Researcher: Which surface does this minibinder cover on its target, Pleckstrin homology domain-containing family J member 1?

The target sequence is MRYNERELLSLSRQPAEKAAEILMRVPKKGSVLKKRLVKLVVNFLFYFRTDEAEPIGALLLEHCRITKEEENVFSISFIEEPERKYCFECDSEEQCQEWIEALKRASYEFMRRSLIFYRNEIQKMTGKDPLEQFGISEEARFQLASHKQ

The starting binder, 64 residues long, is SREAAKRMLKNSRRRLKKLKEMRDFLENTEMGRKIAAGILREKQVKGLIEVTKALIRALEQILA

Computed backbone of the complex, before any changes:
Amino acid sequence: MRYNERELLSLSRQPAEKAAEILMRVPKKGSVLKKRLVKLVVNFLFYFRTDEAEPIGALLLEHCRITKEEENVFSISFIEEPERKYCFECDSEEQCQEWIEALKRASYEFMRRSLIFYRNEIQKMTGKDPLEQFGISEEARFQLASHKQ
Amino acid sequence: SREAAKRMLKNSRRRLKKLKEMRDFLENTEMGRKIAAGILREKQVKGLIEVTKALIRALEQILA
């Protein structure tokens, strides 16, 4: 799918939550690791040629799995095509872990599961469901309980 | 424990800031509005904001 250049250019100019030049390989035949500018903006991961302002592409971090492959290396794959991995090699293990955590935190599904976990922990501490104690709308309750269990 | 509650509170406040940024993106940019209209992400983000605020209130009471 081709990206709308004007929209991508506009978004790519916004402040990145995290950005770095790291090695990246797309899941195409013959693809090799190449240095790319990789930028996390909201829940999109953009990647650029290091000498160009136009992004090569963007990954919407939905229905994806972030996997630690080996030292310094993580991958992103999408649930509907798990064999197609976008691979990233960082300069250090610390940078690799920082990227994995940032990408997971950008995911709606990770946020939803993490909030359910916190709600359960708070209920263990107080004996009360904080969502009942302080109230949330029916819409919020529906969104938190979404069918993807 | 109080230490676990402190960690959860700090993380929840950070998460609330990120969710508000995501909501603002979805509401205030042309690209964000197209995404929201196509996949209903605005309702999802607004829902998580409500939940996060309730958790913060509970954690603040535990730590008061």

Modeller: It covers a largely helical surface toward the target's C-terminus, plus a patch formed by earlier parts of the chain. All structures and effects of edits here are computed predictions, not measurements.

The binder's first helix runs from target Y118 and M125, past L115 and M111, to L11 and F44. Its third helix lies against target Y108, L115, I122 and F134. Salt bridges link binder K18 to target E17 and binder R41 to target E62.

Researcher: Does R15I together with G47N weaken or strengthen binding?

Modeller: It strengthens predicted binding. In the first helix, R15 hydrogen-bonds to target S114 and touches L115. Isoleucine gives up that bond but rests against both M111 and L115, a nonpolar pair that suits it. In the third helix, G47 only grazes target A140, whereas asparagine contacts A140 and hydrogen-bonds to Q143. Either edit could be responsible, and both go into the current lead.

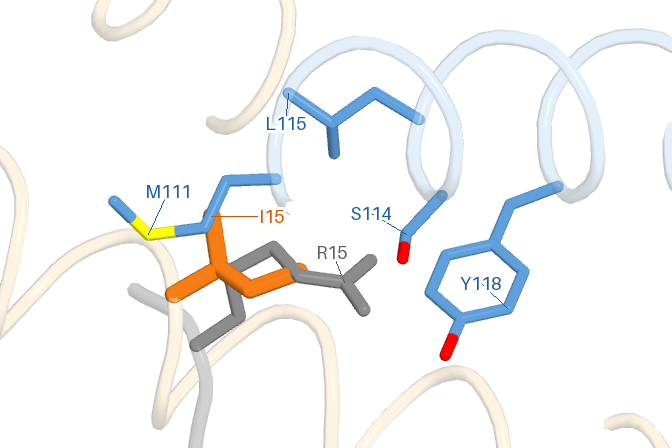
R15I beside target M111, S114, L115 and Y118, with the old side chain gray, the new one orange and target residues blue. The close-ups each come from a single predicted structure, whose polar contacts are dashed; the text counts only contacts that most of the models share.

Researcher: Does A36P leave binding unchanged?

Modeller: No, predicted binding goes down, so the edit is set aside. Neither residue makes a stable target contact from this spot at the start of the third helix. Proline restricts the backbone, which might matter, but the contacts offer no explanation.

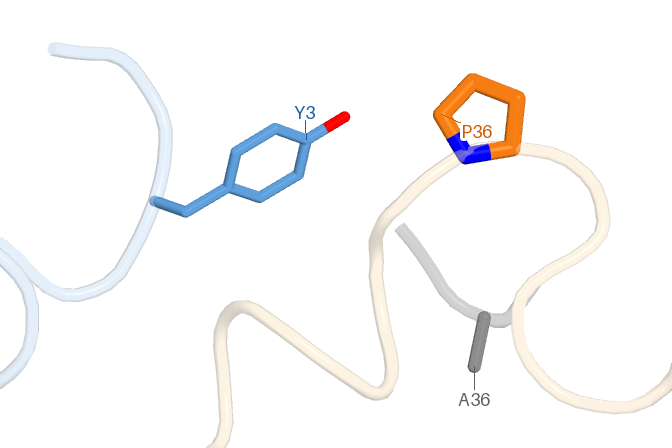
A36P near target Y3, with the old binder laid onto the new pose.

Researcher: Does E42H loosen or tighten the binder's grip?

Modeller: It loosens the modelled grip, and E42 stays. This third-helix position has no lasting target contact before or after. Nearby, binder R41 gains contacts with target E62 and Y108 while binder L40 leaves Y108, so the cost may be indirect.

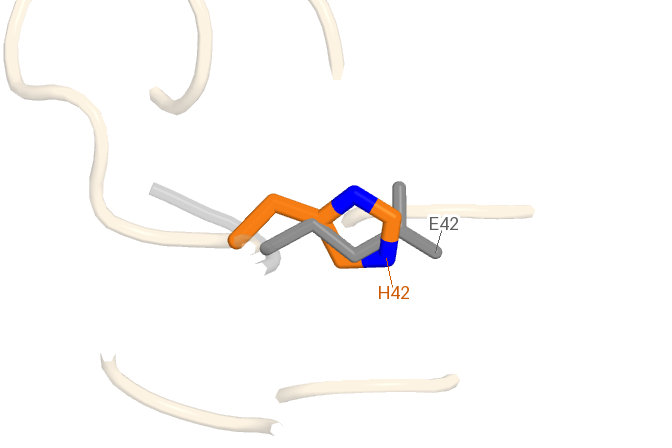
E42H, with no target residue close enough to draw.

Researcher: Does A5Y make the binder stickier?

Modeller: No, it is predicted to be about equally sticky, and A5 stays. In the first helix, tyrosine lies against target M125, which alanine hardly reaches. However, binder M8 loses its own contact with M125, so one contact may simply replace another.

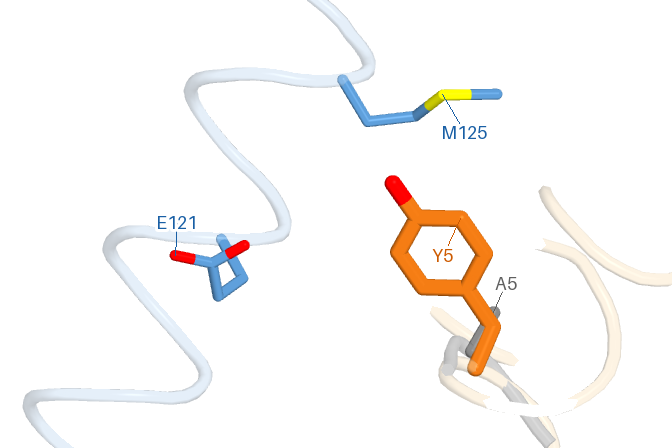
A5Y beside target E121 and M125.

Researcher: Any binding benefit from A54Y?

Modeller: No predicted benefit, and no harm. Alanine in the third helix already meets target F134 and I136, and tyrosine meets the same pair. There seems to be room for the ring but little reward for it. The current lead keeps A54.

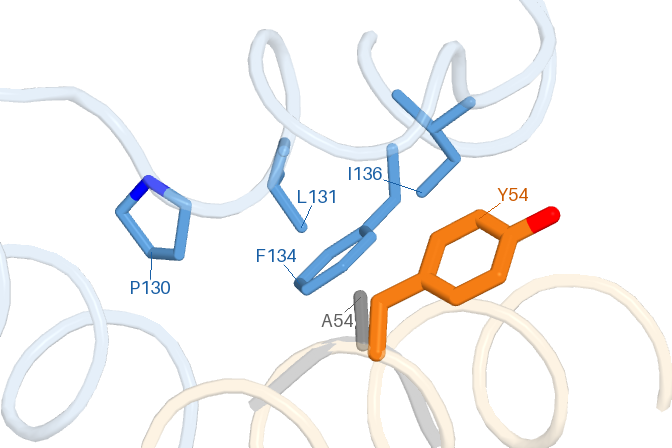
A54Y among target P130, L131, F134 and I136.

Researcher: Does A36P with Q61E undermine what the current lead does well?

Modeller: No, the mutant keeps pace in the predictions, though it is not adopted. Late in the third helix, glutamate preserves glutamine's hydrogen bond to target Q133, as both can accept one. P36 has no stable target partner, and binder M22 gains contact with target Y108. Why the pair fares better than A36P alone is unclear.

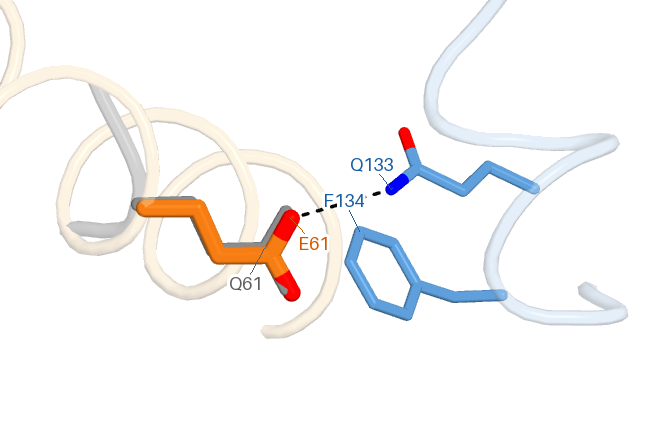
Q61E beside target Q133 and F134.

Researcher: Does I39M weaken or strengthen binding?

Modeller: It weakens predicted binding, so I39 stays. From the third helix, isoleucine sits against target M1 and L60. Methionine loses both and only brushes H63. Both side chains are nonpolar, which suggests that isoleucine's branched shape fits here better than a flexible chain.

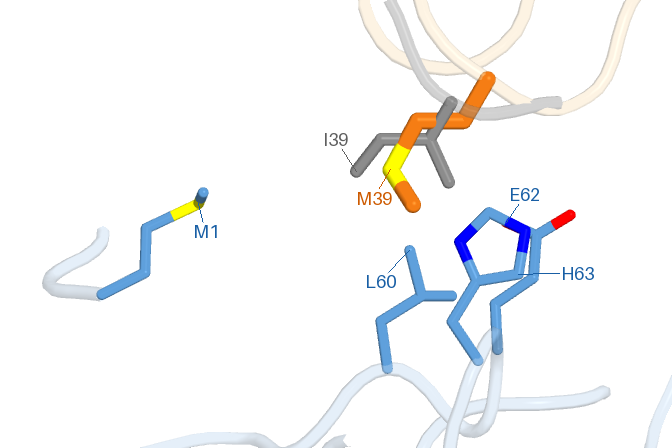
I39M with target M1, L60, E62 and H63.

Researcher: Do K18Y and I62F together leave binding unchanged?

Modeller: No, computed binding goes down, and neither is kept. In the first helix, K18 forms a salt bridge to target E17 and a hydrogen bond to the V42 backbone. Tyrosine loses both, keeps contact with target M111 and adds C64 and S107. The pose shifts, and binder F25 comes off target L11 and F44. At the third helix's end, F62 touches target M125 and T126 just as isoleucine does. Losing lysine's polar links is a plausible cause, though the edits are not separated.

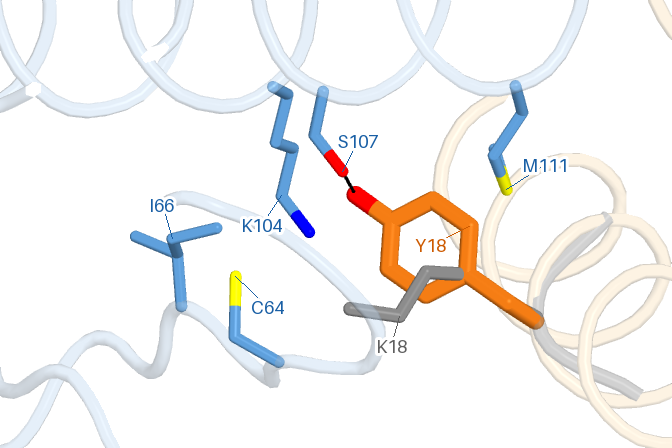
K18Y with target C64, I66, K104, S107 and M111, the old binder laid onto the new pose.

Researcher: What do T29S and I35N do to the grip?

Modeller: They strengthen the predicted grip, and both join the current lead. Both lie in binder loops. Position 29 skims target E7 either way. I35 contacts target Y3, F44 and L60, while asparagine has no consistent partner. Meanwhile, binder F25 gains target Y3, and binder R41 gains target Y108. The loops may let the helices settle differently, but the direct contacts do not explain the gain.

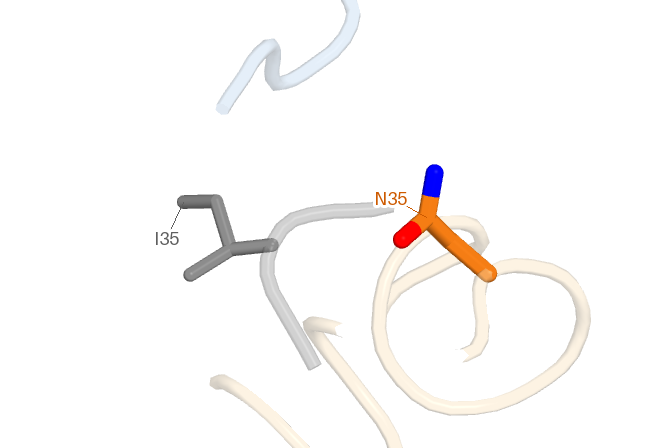
I35N, with the old binder laid onto the new pose and no target residue near enough to draw.

Researcher: Does Q61E alone make this binder stickier?

Modeller: No, it is about equally sticky in the predictions. Both side chains hydrogen-bond to target Q133 and lean on F134, so the added charge appears to offer nothing. Q61 stays.

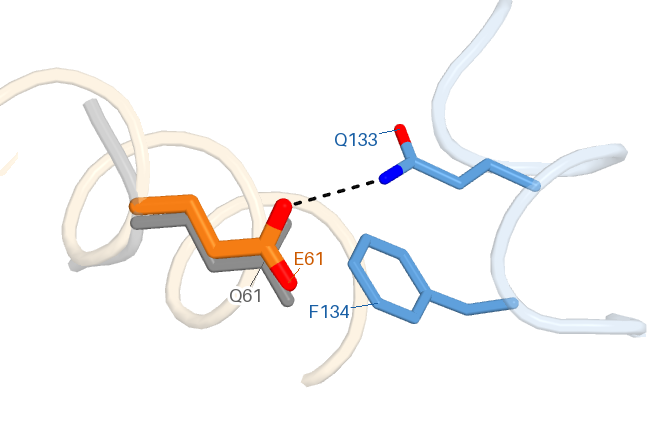
Q61E next to target Q133 and F134.

Researcher: Any benefit from I62V?

Modeller: Neither benefit nor harm is predicted, and I62 stays. The shorter valine loses target M125 and scarcely reaches T126, while binder A5 picks up M125. That may compensate, or this end of the helix may contribute little.

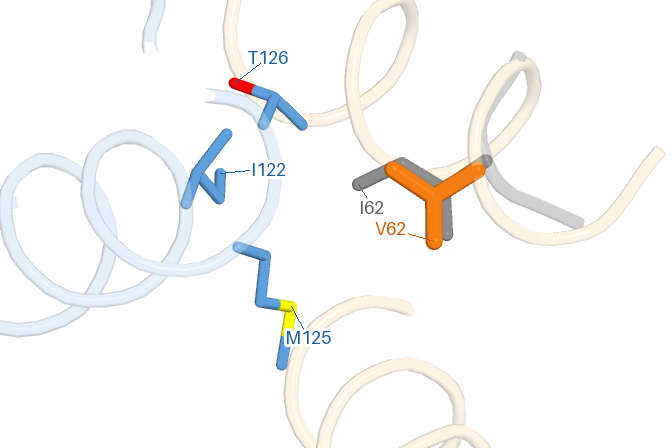
I62V near target I122, M125 and T126.

Researcher: Does A36P undermine the current lead, now that it carries S29 and N35?

Modeller: No, it builds on it, with better predicted binding, and P36 is carried forward. Position 36 still makes no stable target contact, although binder V51 gains target L115. The same edit is harmful alongside T29 and I35, so its effect depends on the surrounding sequence. Perhaps the neighbouring N35 lets proline start the third helix more comfortably.

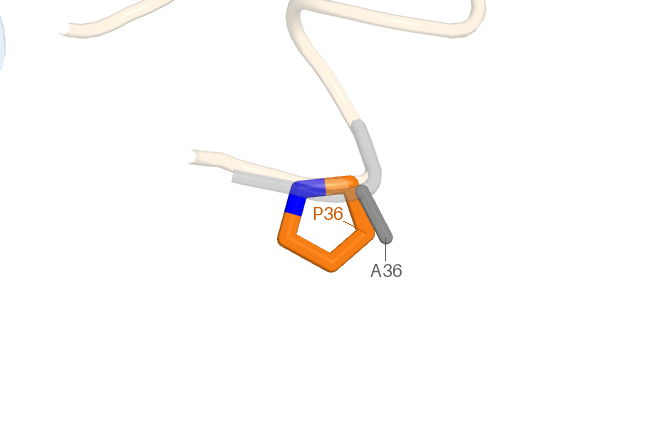
A36P, with no target residue within drawing range.

Researcher: Does N11Q with M31E weaken or strengthen binding?

Modeller: It weakens modelled binding, and both are dropped. In the first helix, the longer glutamine still touches target Y118 but hydrogen-bonds to R105 instead of Y118. In the second helix, M31 covers target M1, R2 and Y3, while glutamate trades these for N4 and a backbone hydrogen bond to E7. Either the redirected bond or the loss of methionine's nonpolar packing could be the cost.

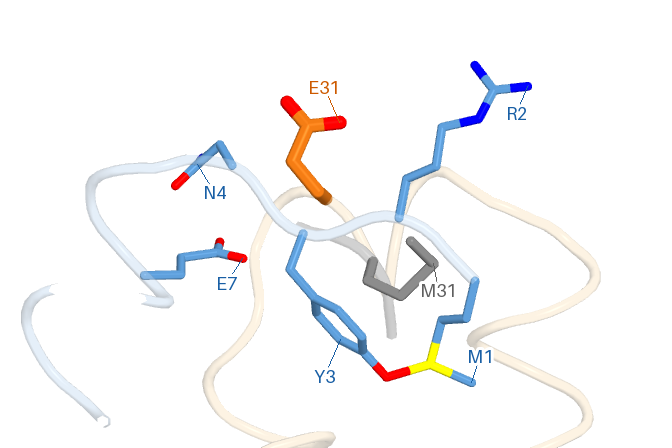
M31E with target M1, R2, Y3, N4 and E7.

Researcher: Do R14G and N28H leave binding unchanged?

Modeller: No, predicted binding falls, so the current lead stands. Both are in the first helix. R14 lies against target R105 despite their like charges, and glycine loses that contact. Position 28 grazes target E7 either way. Binder K18 also loses target A106 and its bond to V42, and binder V51 loses target L115. Glycine may destabilize the helix, but histidine's part cannot be excluded.

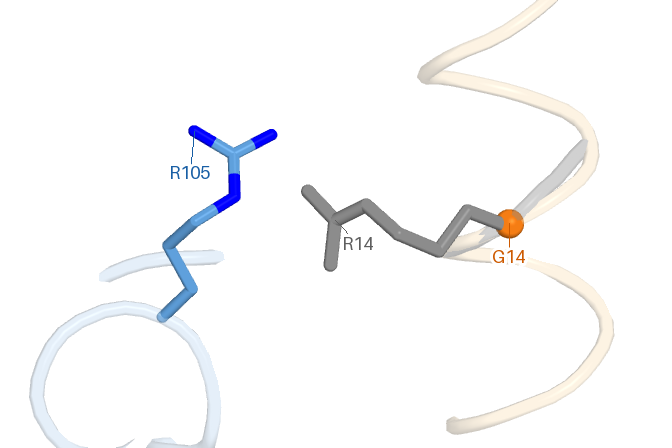
R14G beside target R105.

Researcher: Do R14Q and E50D loosen or tighten the grip?

Modeller: Neither, the expected grip is essentially unchanged, and they are not kept. Q14 also loses target R105, and binder K18 loses the same contacts as in the previous mutant, so those losses alone seem not to explain that decline. In the third helix, the shorter aspartate gives up glutamate's hydrogen bond to target S137 and contact with A140, just brushing I136. A new backbone hydrogen bond between binder Q44 and target Q143 may offset this.

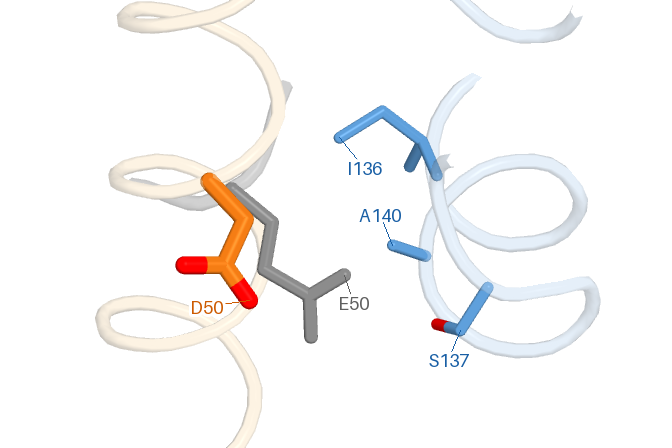
E50D near target I136, S137 and A140.

Researcher: Does A54G make the binder stickier?

Modeller: No, predicted stickiness is about the same, and A54 stays. Glycine keeps only a light touch on target F134 and I136, while binder L55 and A58 gain target L131 and F134, respectively. With tyrosine also tolerated, size seems to matter little here.

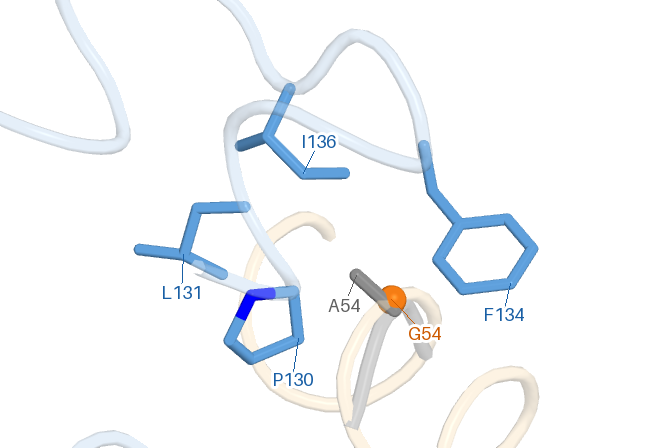
A54G among target P130, L131, F134 and I136.

Researcher: Any binding benefit from F25R with N28L?

Modeller: None. The pair is a large predicted liability and is dropped. From the first helix, F25 nestles among target Y3, E7, L11 and F44. Arginine leaves that mostly nonpolar patch to touch target V42 and hydrogen-bond to Q14. L28 loses only a faint contact with target E7. Replacing the aromatic ring with a charge is the likelier cause, although no mutant isolates it.

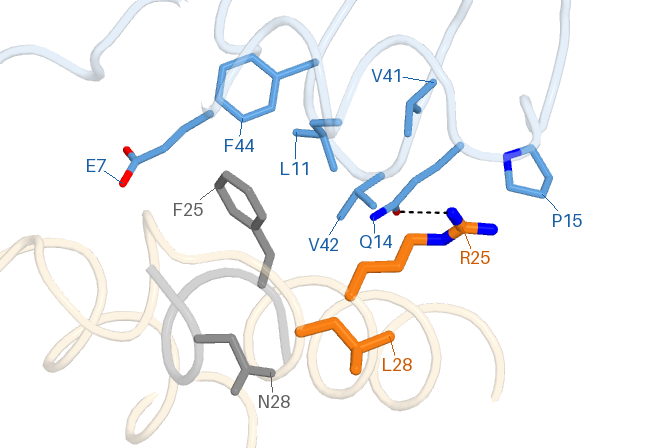
F25R and N28L with target E7, L11, Q14, P15, V41, V42 and F44.

Researcher: Which design is best overall?

Modeller: The one carrying R15I, T29S, I35N, A36P and G47N. Its predicted binding is far better than the starting design's, and its interface is modelled with confidence.

Its sequence is SREAAKRMLKNSRRILKKLKEMRDFLENSEMGRKNPAGILREKQVKNLIEVTKALIRALEQILA

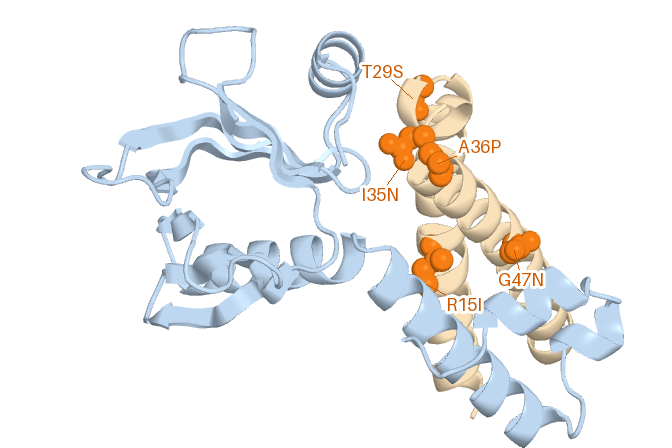
The final complex, with the target pale blue, the binder pale orange and side chains that differ from the start as orange spheres.

Researcher: What does this target want from a binder?

Modeller: The predictions favor nonpolar side chains along the target's helices: binder I15 against target M111 and L115, and binder L48, V51 and L55 around target L115. They also favor aromatic F25 on the target's Y3, L11 and F44 patch, and isoleucine over methionine at binder position 39.

The favored polar links are binder K18 to target E17, binder N11 to target Y118 and binder N47 to target Q143. The case for these, and for I15 and F25, rests on paired edits, while that for L48, V51 and L55 rests on contacts alone.

Binder positions 5, 54, 61 and 62 tolerate the single edits tried without gain. The predictions argue against histidine at 42 and, less directly, against a charge at 25 or 31, tyrosine at 18 and glycine at 14. They favor proline at 36 only with S29 and N35 in place, so that edit needs judging together with the loops before it.